Designing a minibinder against UPF0235 protein ENN85_05620

The target was UPF0235 protein ENN85_05620 from Methanomicrobiales, or possibly one domain of it.

Target sequence: MFAQAIQEDETGAIISLDVSPGARKDRFPAGYNEWRKSISCQIRAPPVEGKANKAIQAAVASALGVPKADVAIISGATSSQKRVRIEMMTKDEVIARLSPAFAPGHAP

Starting binder sequence: SEIERRLEAQAPEMLAIVETDLFRDRENRRAVFRFLMRLKREGKRNPKLAEMYERFLERYPAASRALAQ

The predicted pose of the binder on its target:
């Protein structure tokens, strides 16, 4: 279940991402990787650190409806396995905002 | 306890921020979020604080979504 990719701390929510650079279009969420317990993120940007990270930040911010400034990549600078922090958002709210993309398997 | 009294004393101010234009200020939002997470943590051992957390949980996501609009 995609909720396992989401944690929280005192500053916000933390999402584990499985990033695919060089895709035909930006897409987040782009599915869930059960093996890595990470939400898939597709970006058009090449695997060049600055460009890929900016594209990830933008895609995640757009999907969650938050300012880009509230999304920070906090780990995985050279890895397809990255973690992002969403400032001042709870885990439950992230789940609620992403649930439509994963179908109703999340219902209480 | 001392933590319970402190959090109870802070609650009216934090709720006032969430329910007014003060929530537009980023530092005020950060303060409310830290308070909310503290209530969540302390509420694991204190039912009174757990109930207070649930009340804020209703208001905080709605206020946050309103900012995005």
């Amino acid at each position: 279940m995609f909720a396992q990719a989401i944690q929280e701390d005192e500053t916000g929510a933390i999402i584990s991402l499985d990033v695919s650079p060089g895709a035909r279009k930006d897409r987040f969420p782009a599915g869930y990787n059960e093996w890595r317990k990470s939400i898939s993120c597709q970006i058009r940007a090449p695997p060049v650190e600055g460009k890929a990270n900016k594209a990830i930040q933008a895609a995640v911010a757009s999907a969650l409806g938050v300012p880009k400034a509230d999304v920070a990549i906090i780990s995985g600078a050279t890895s397809s396995q990255k973690r992002v922090r969403i400032e001042m958002m709870t885990k439950d709210e992230v789940i609620a905002r992403l649930s439509p993309a994963f179908a109703p398997g999340h219902a209480p | 306890s001392e933590i319970e009294r402190r959090l109870e004393a802070q609650a009216p101010e934090m709720l006032a921020i969430v329910e007014t234009d003060l929530f537009r200020d980023r530092e005020n939002r950060r303060a409310v979020f830290r308070f909310l997470m503290r209530l969540k943590r302390e509420g694991k051992r204190n039912p009174k604080l757990a109930e207070m957390y649930e009340r804020f949980l209703e208001r905080y996501p709605a206020a946050s979504r309103a900012l995005a609009q």

All structures and changes in binding described here were predicted by computer, not measured in the lab.

Step 1. The binder bearing Arg30 to Lys and Arg34 to Met, both in helix 2, was predicted to perform like the starting design, which remained the template (the best design so far). Arg30 had only grazed the target's Met88, and lysine settled against it more closely. Position 34 brushed the target's Glu10 as either arginine or methionine. Neither arginine had formed a salt bridge, which may be why they could be replaced at little cost.

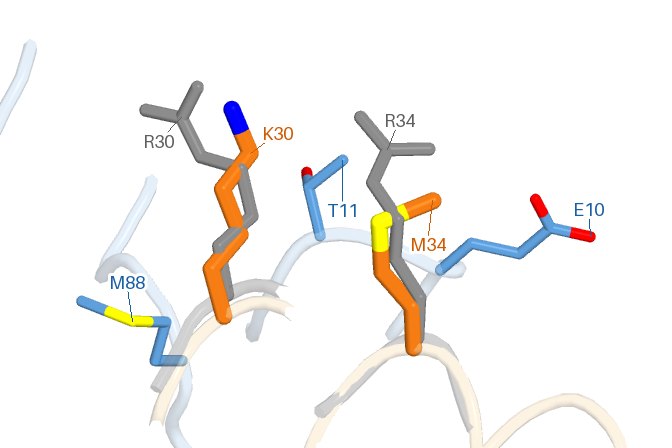
Arg30 to Lys and Arg34 to Met near target Glu10, Thr11 and Met88, with old side chains gray, new ones orange and target residues blue. Each close-up shows one of several predicted models, with close polar atoms joined by dashes; the text counts only contacts that most of the models share.

Step 2. Relative to the template, Arg26 to Phe in helix 2 and Tyr60 to Met in helix 3 made a far poorer predicted binder. Arg26 had formed a salt bridge with the target's Asp70 and rested against its Met88, while Tyr60 had hydrogen-bonded to the backbone of that methionine. The variant could not be placed reliably on the target. Phenylalanine has no charge and methionine no hydroxyl, so losing both polar links was a plausible cause, though their shares could not be separated.

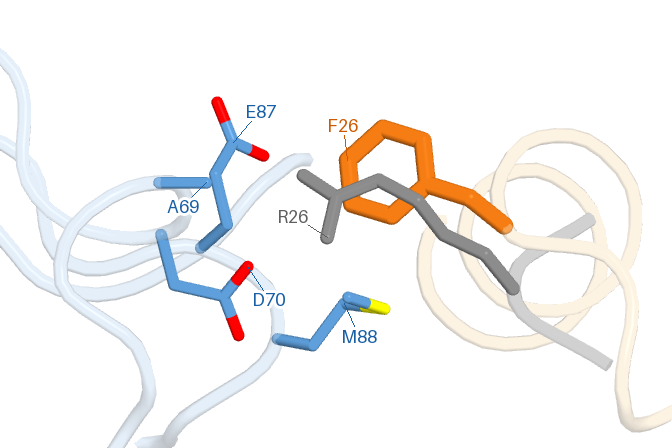
Arg26 to Phe, with target Ala69, Asp70, Glu87 and Met88.

Step 3. The variant with Arg6 to Ile in helix 1 and Arg41 to Ala in helix 2 was assessed, and the predicted effect was inconsequential. Position 6 made no lasting contact with the target in either form. Alanine gave up Arg41's salt bridge to the target's Glu10, while the binder's Pro61 and Arg65 moved against the target's Glu93 and Arg97, respectively. Either the bridge was worth little, as is common for ion pairs exposed to water, or the new contacts offset its loss. The template was unchanged.

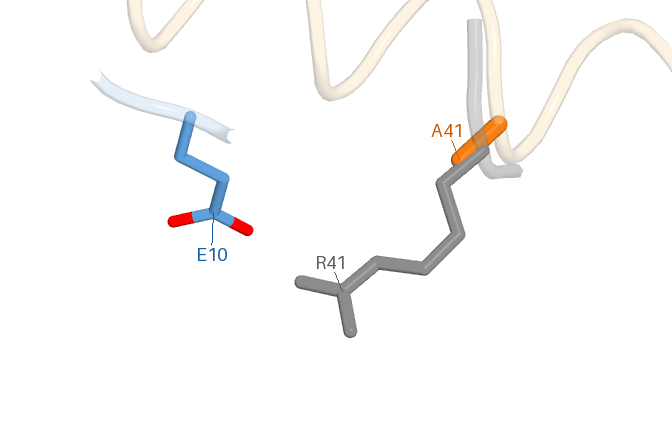
Arg41 to Ala, with target Glu10.

Step 4. When Arg26 to Gln and the helix 3 swap Pro61 to Ile were introduced, predicted binding held steady, and neither was kept. Glutamine lost the salt bridge to the target's Asp70 and only skimmed its Met88. Isoleucine, however, leaned on the target's Glu93, which proline had hardly reached. A loss and a gain may have cancelled, but the Asp70 bridge was evidently not indispensable in this combination.

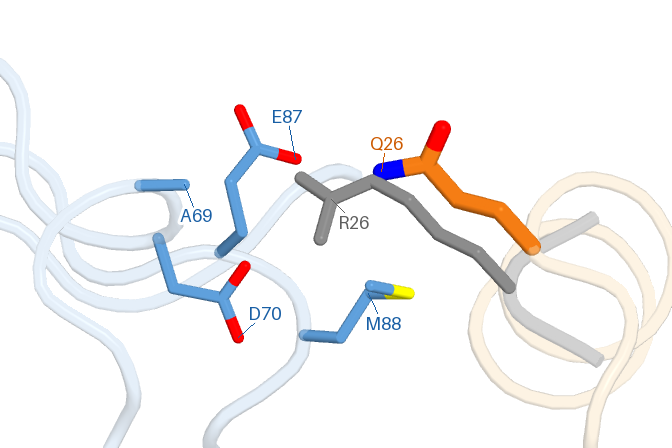
Arg26 to Gln, with target Ala69, Asp70, Glu87 and Met88.

Step 5. The binder bearing Phe33 to His and Leu36 to Ser, both in helix 2, was predicted to underperform the template by a wide margin. Phe33 had nestled between two stretches of the target, one comprising Glu10, Thr11 and Gly12, the other Met88, Met89 and Thr90. Leu36 had just reached the target's Thr90. No dependable bound structure emerged for the variant. Histidine is smaller and more polar than phenylalanine and probably suited this site poorly, although serine could also have weakened the helix.

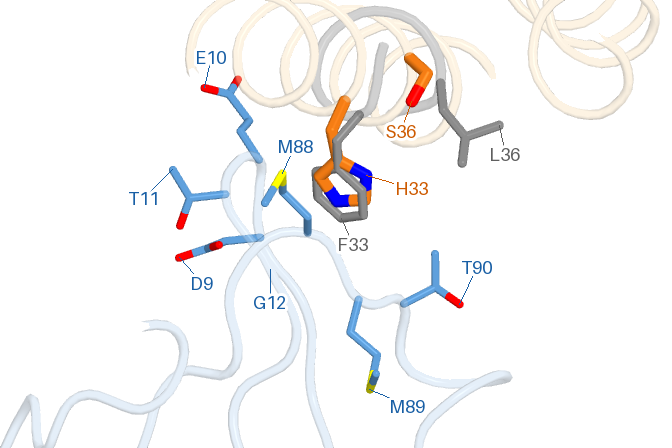
Phe33 to His and Leu36 to Ser, with target Asp9 to Gly12 and Met88 to Thr90.

Step 6. Relative to the template, Arg30 to Gln alone made an equivalent binder in the prediction and was not adopted. Like lysine in step 1, glutamine lay against the target's Met88 more fully than arginine had. Position 30 thus seemed not to need a positive charge, and closer contact there brought no evident benefit by itself.

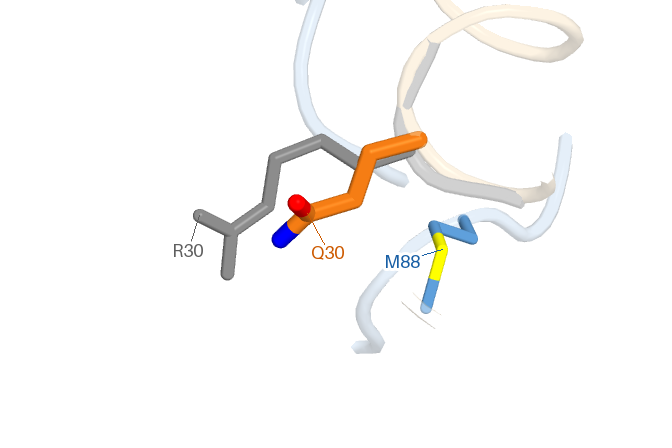
Arg30 to Gln, with target Met88.

Step 7. The variant with Phe33 to Val and Leu36 to Phe was assessed, and the predicted effect was strongly detrimental. Its position on the target was too uncertain for contacts to be read. Valine is hydrophobic but short, and probably could not span the two target stretches as Phe33 had. A ring at position 36, where leucine had been near the target's Thr90, did not rescue the design and may have added crowding.

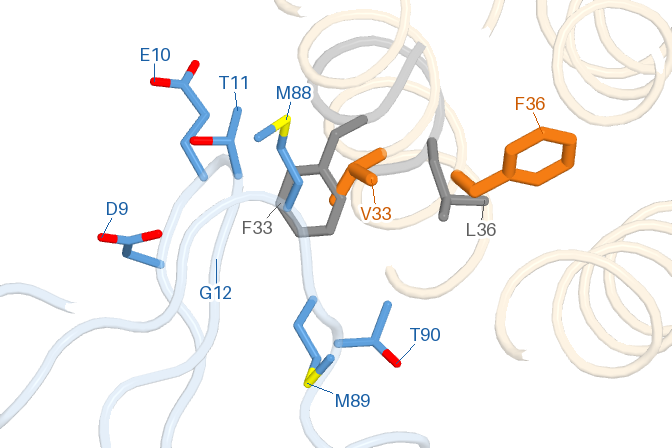
Phe33 to Val and Leu36 to Phe, with target Asp9 to Gly12 and Met88 to Thr90.

Step 8. When Ala68 to Tyr was introduced near the end of helix 3, predicted binding improved, and the variant became the template. Alanine had made only glancing contact with the target's Gly65, whereas tyrosine lay against Pro67 in the same target loop. The binder's Arg29 also gained contact with the target's Met88. Aromatic rings stack well on proline, so the added nonpolar contact was the likely source of the gain.

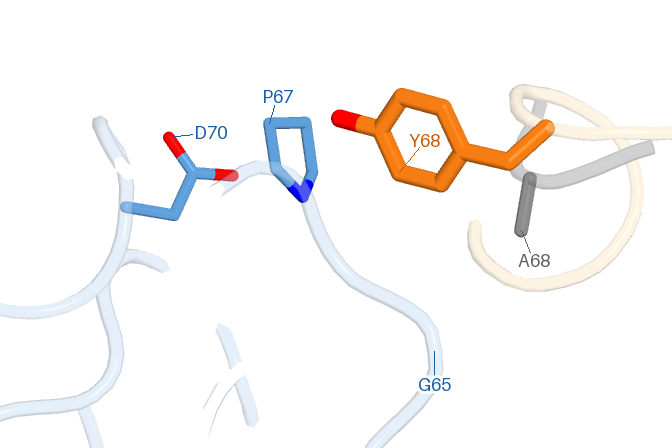
Ala68 to Tyr, with target Gly65, Pro67 and Asp70.

Step 9. The binder bearing Arg65 to Ala in helix 3 was predicted to underperform the template. Arg65 had formed a salt bridge with Glu93 on a target helix, and alanine was too short to reach the target. A new bridge between the binder's Arg30 and the target's Glu87 apparently did not compensate. This single swap suggested that a long, positive side chain was useful at position 65.

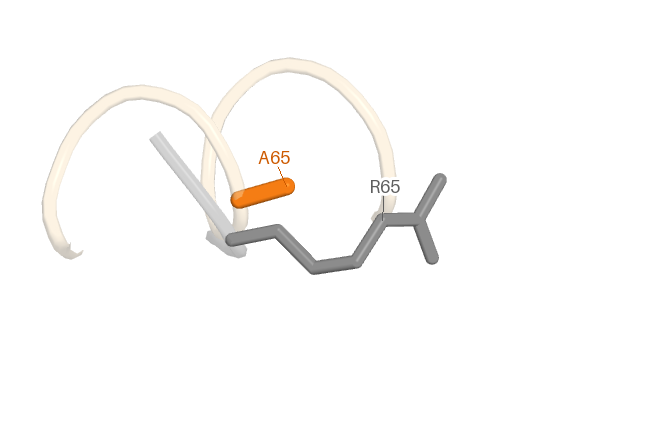
Arg65 to Ala, with the old binder laid onto the new pose and no target residue close enough to draw.

Step 10. Relative to the template, Arg30 to Gln together with Pro61 to Phe made a better predicted binder, and both were carried forward. Glutamine again rested on the target's Met88. Where proline had scarcely met the target's Glu93, phenylalanine covered Met89, Thr90 and Glu93. The gain came despite the loss of the binder's Arg29 contact and Tyr60 hydrogen bond, both to the target's Met88. Since Gln30 alone had been neutral on an earlier template in step 6, the broad ring at position 61 was the likelier contributor.

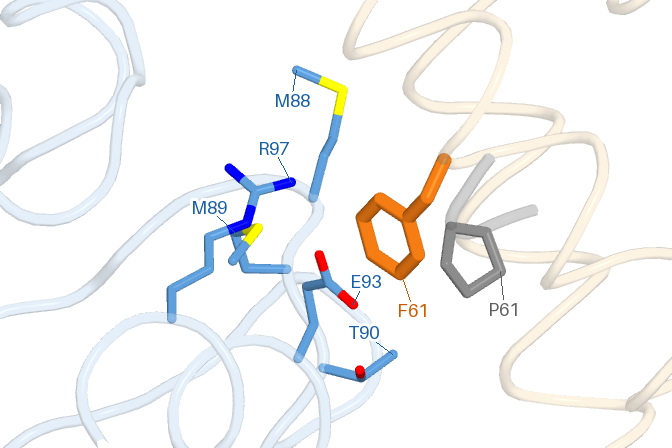
Pro61 to Phe, with target Met88, Met89, Thr90, Glu93 and Arg97.

Step 11. The variant with Phe33 to Glu and Phe61 to Ala was assessed, and the predicted effect was severely detrimental. Both rings had lain against the target's Met89 and Thr90, and without them no trustworthy complex was obtained. Alanine offered little surface, while glutamate would have brought a negative charge into a largely nonpolar contact near the target's Glu10. Either swap could have done harm.

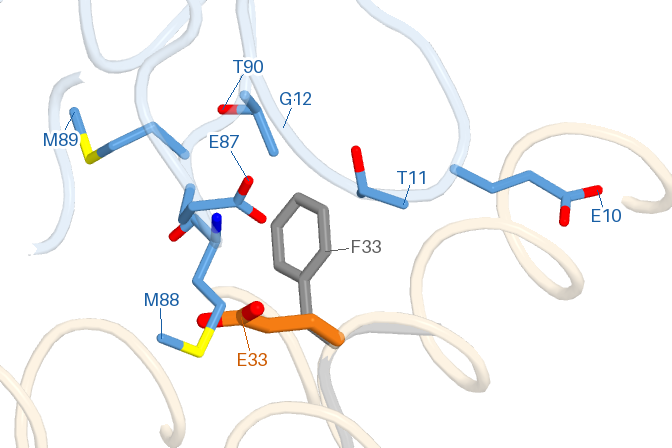
Phe33 to Glu, with the variant laid onto the earlier design's pose beside target Glu10 to Gly12 and Glu87 to Thr90.

Step 12. When Phe33 to Tyr and Arg41 to Lys were introduced, predicted binding declined. Tyrosine kept all of phenylalanine's contacts and added a hydrogen bond to the backbone of the target's Met89, and the binder's Tyr60 regained its bond to Met88. However, lysine did not maintain the salt bridge to the target's Glu10, and the binder's Met37 lost contact with that residue too. Because losing the bridge had been tolerated in step 3, the cost of burying tyrosine's hydroxyl was a possible explanation, though not an isolated one. Extra hydrogen bonds did not guarantee a better design.

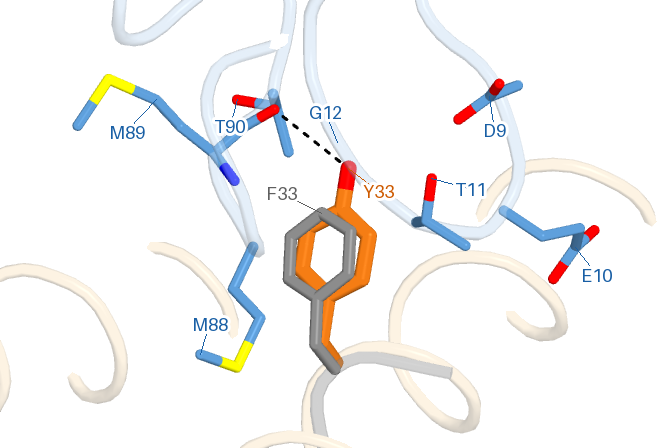
Phe33 to Tyr, with target Asp9 to Gly12 and Met88 to Thr90.

Step 13. The binder bearing Arg65 to Ala, now made with Gln30 and Phe61 in place, was again predicted to underperform the template. Here Arg65 had only brushed the target's Glu93 and Arg97. Alanine reached neither, and the return of the binder's Tyr60 hydrogen bond to the target's Met88 did not make up the difference. Such light contacts explained the decline poorly, although attraction to Glu93 could have mattered without a fixed salt bridge.

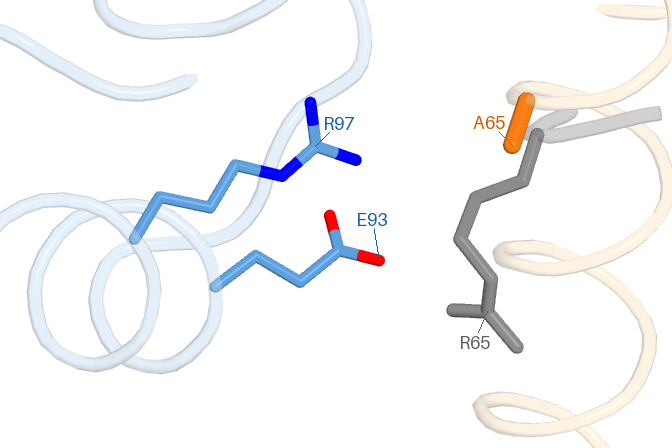
Arg65 to Ala, with target Glu93 and Arg97.

Step 14. Relative to the template, Phe33 to Ile alone made a much poorer predicted binder, with no reliable placement on the target. This swap isolated position 33, which steps 5, 7 and 11 had changed only in pairs. Isoleucine is strongly hydrophobic, so hydrophobicity was evidently not enough. The site between the target's Gly12 and Met89 appeared to need the reach and flat shape of a six-membered ring.

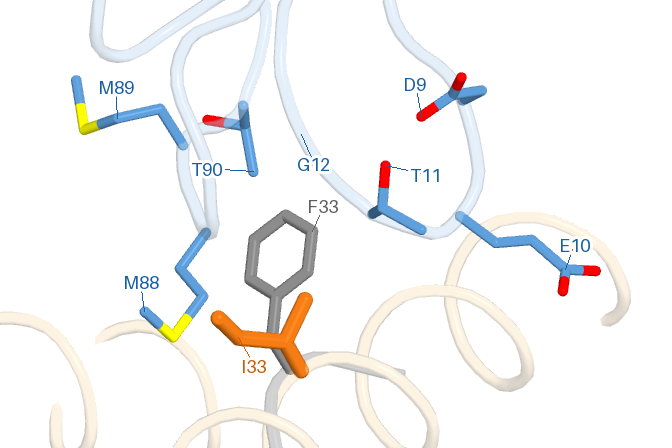
Phe33 to Ile, with the variant laid onto the earlier design's pose beside target Asp9 to Gly12 and Met88 to Thr90.

Step 15. The variant with the binder's Gln10 to Ile in helix 1 and Arg41 to Ala was assessed, and the predicted effect was beneficial, making it the new template. Position 10 had no persistent target contact before or after, and alanine again removed the salt bridge to the target's Glu10. The contacts did not explain the gain, and neither swap could be credited alone.

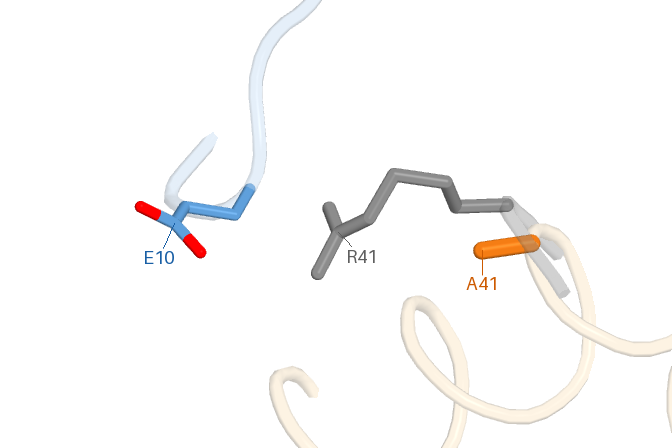
Arg41 to Ala, with target Glu10.

Step 16. When Arg24 to Ala, in a binder loop, and Phe61 to Pro were introduced, predicted binding declined. Position 24 stayed clear of the target in both forms. Proline traded the ring's coverage of the target's Met89, Thr90 and Glu93 for faint contact with Glu93 and Arg97. The binder's Arg29 and Tyr60 recovered their links to the target's Met88, roughly reversing step 10. This supported the value of Phe61, although an indirect effect of Ala24 could not be excluded.

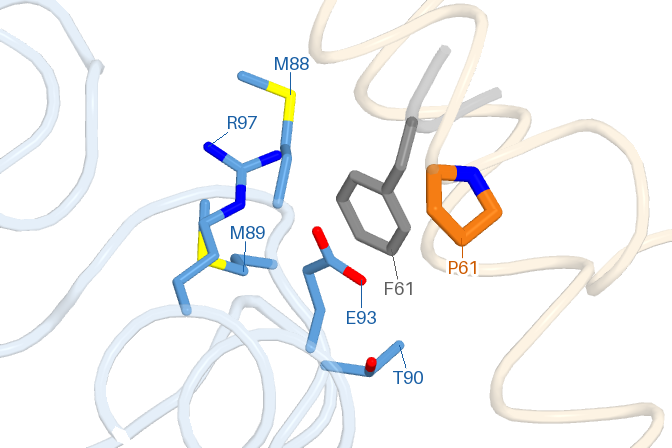
Phe61 to Pro, with target Met88, Met89, Thr90, Glu93 and Arg97.

Step 17. The binder bearing Leu57 to Arg and Tyr68 to Phe, both in helix 3, was predicted to outperform the template, and both were kept. Arginine gave up leucine's marginal contact with the target's Thr90. Phenylalanine lay against the target's Pro67 just as tyrosine had, suggesting that this contact needed the ring but not the hydroxyl. With no new contact formed, the source of the gain remained unclear.

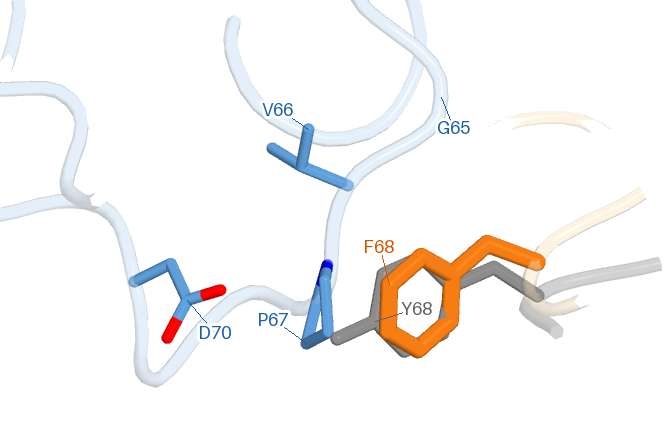
Tyr68 to Phe, with target Gly65, Val66, Pro67 and Asp70.

The design from step 17 was the best overall, with a confidently modelled interface and far better predicted binding than the start. It carried Gln10 to Ile, Arg30 to Gln, Arg41 to Ala, Leu57 to Arg, Pro61 to Phe and Ala68 to Phe.

Final binder sequence: SEIERRLEAIAPEMLAIVETDLFRDRENRQAVFRFLMRLKAEGKRNPKLAEMYERFRERYFAASRALFQ

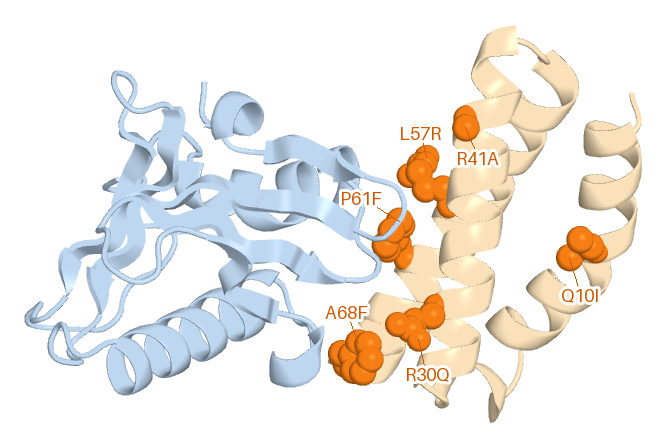
The whole final complex, with the target pale blue, the binder pale orange and side chains that differ from the start as orange spheres.

For this target, the predictions favored three aromatic side chains on the binder. Phe33 was the anchor, set among the target's Thr11, Gly12, Met88, Met89 and Thr90. Phe61 covered the target's Met89, Thr90 and Glu93, and a ring at position 68, phenylalanine or tyrosine, lay on its Pro67. They also favored arginine at position 65, which in the final model paired with the target's Glu93 and rested against its Arg97 despite the like charge.

Two further salt bridges persisted, from the binder's Arg26 to the target's Asp70 and from the binder's Lys40 to the target's Glu8, though neither was tested alone. Binder position 30, beside the target's Met88, accepted arginine, lysine or glutamine, and the bridge from position 41 to the target's Glu10 was dispensable. The predictions argued against shortening position 65, returning position 61 to a small residue, or removing the polar groups at 26 and 60 together. Above all they argued against replacing Phe33, since every variant that did so fared worse.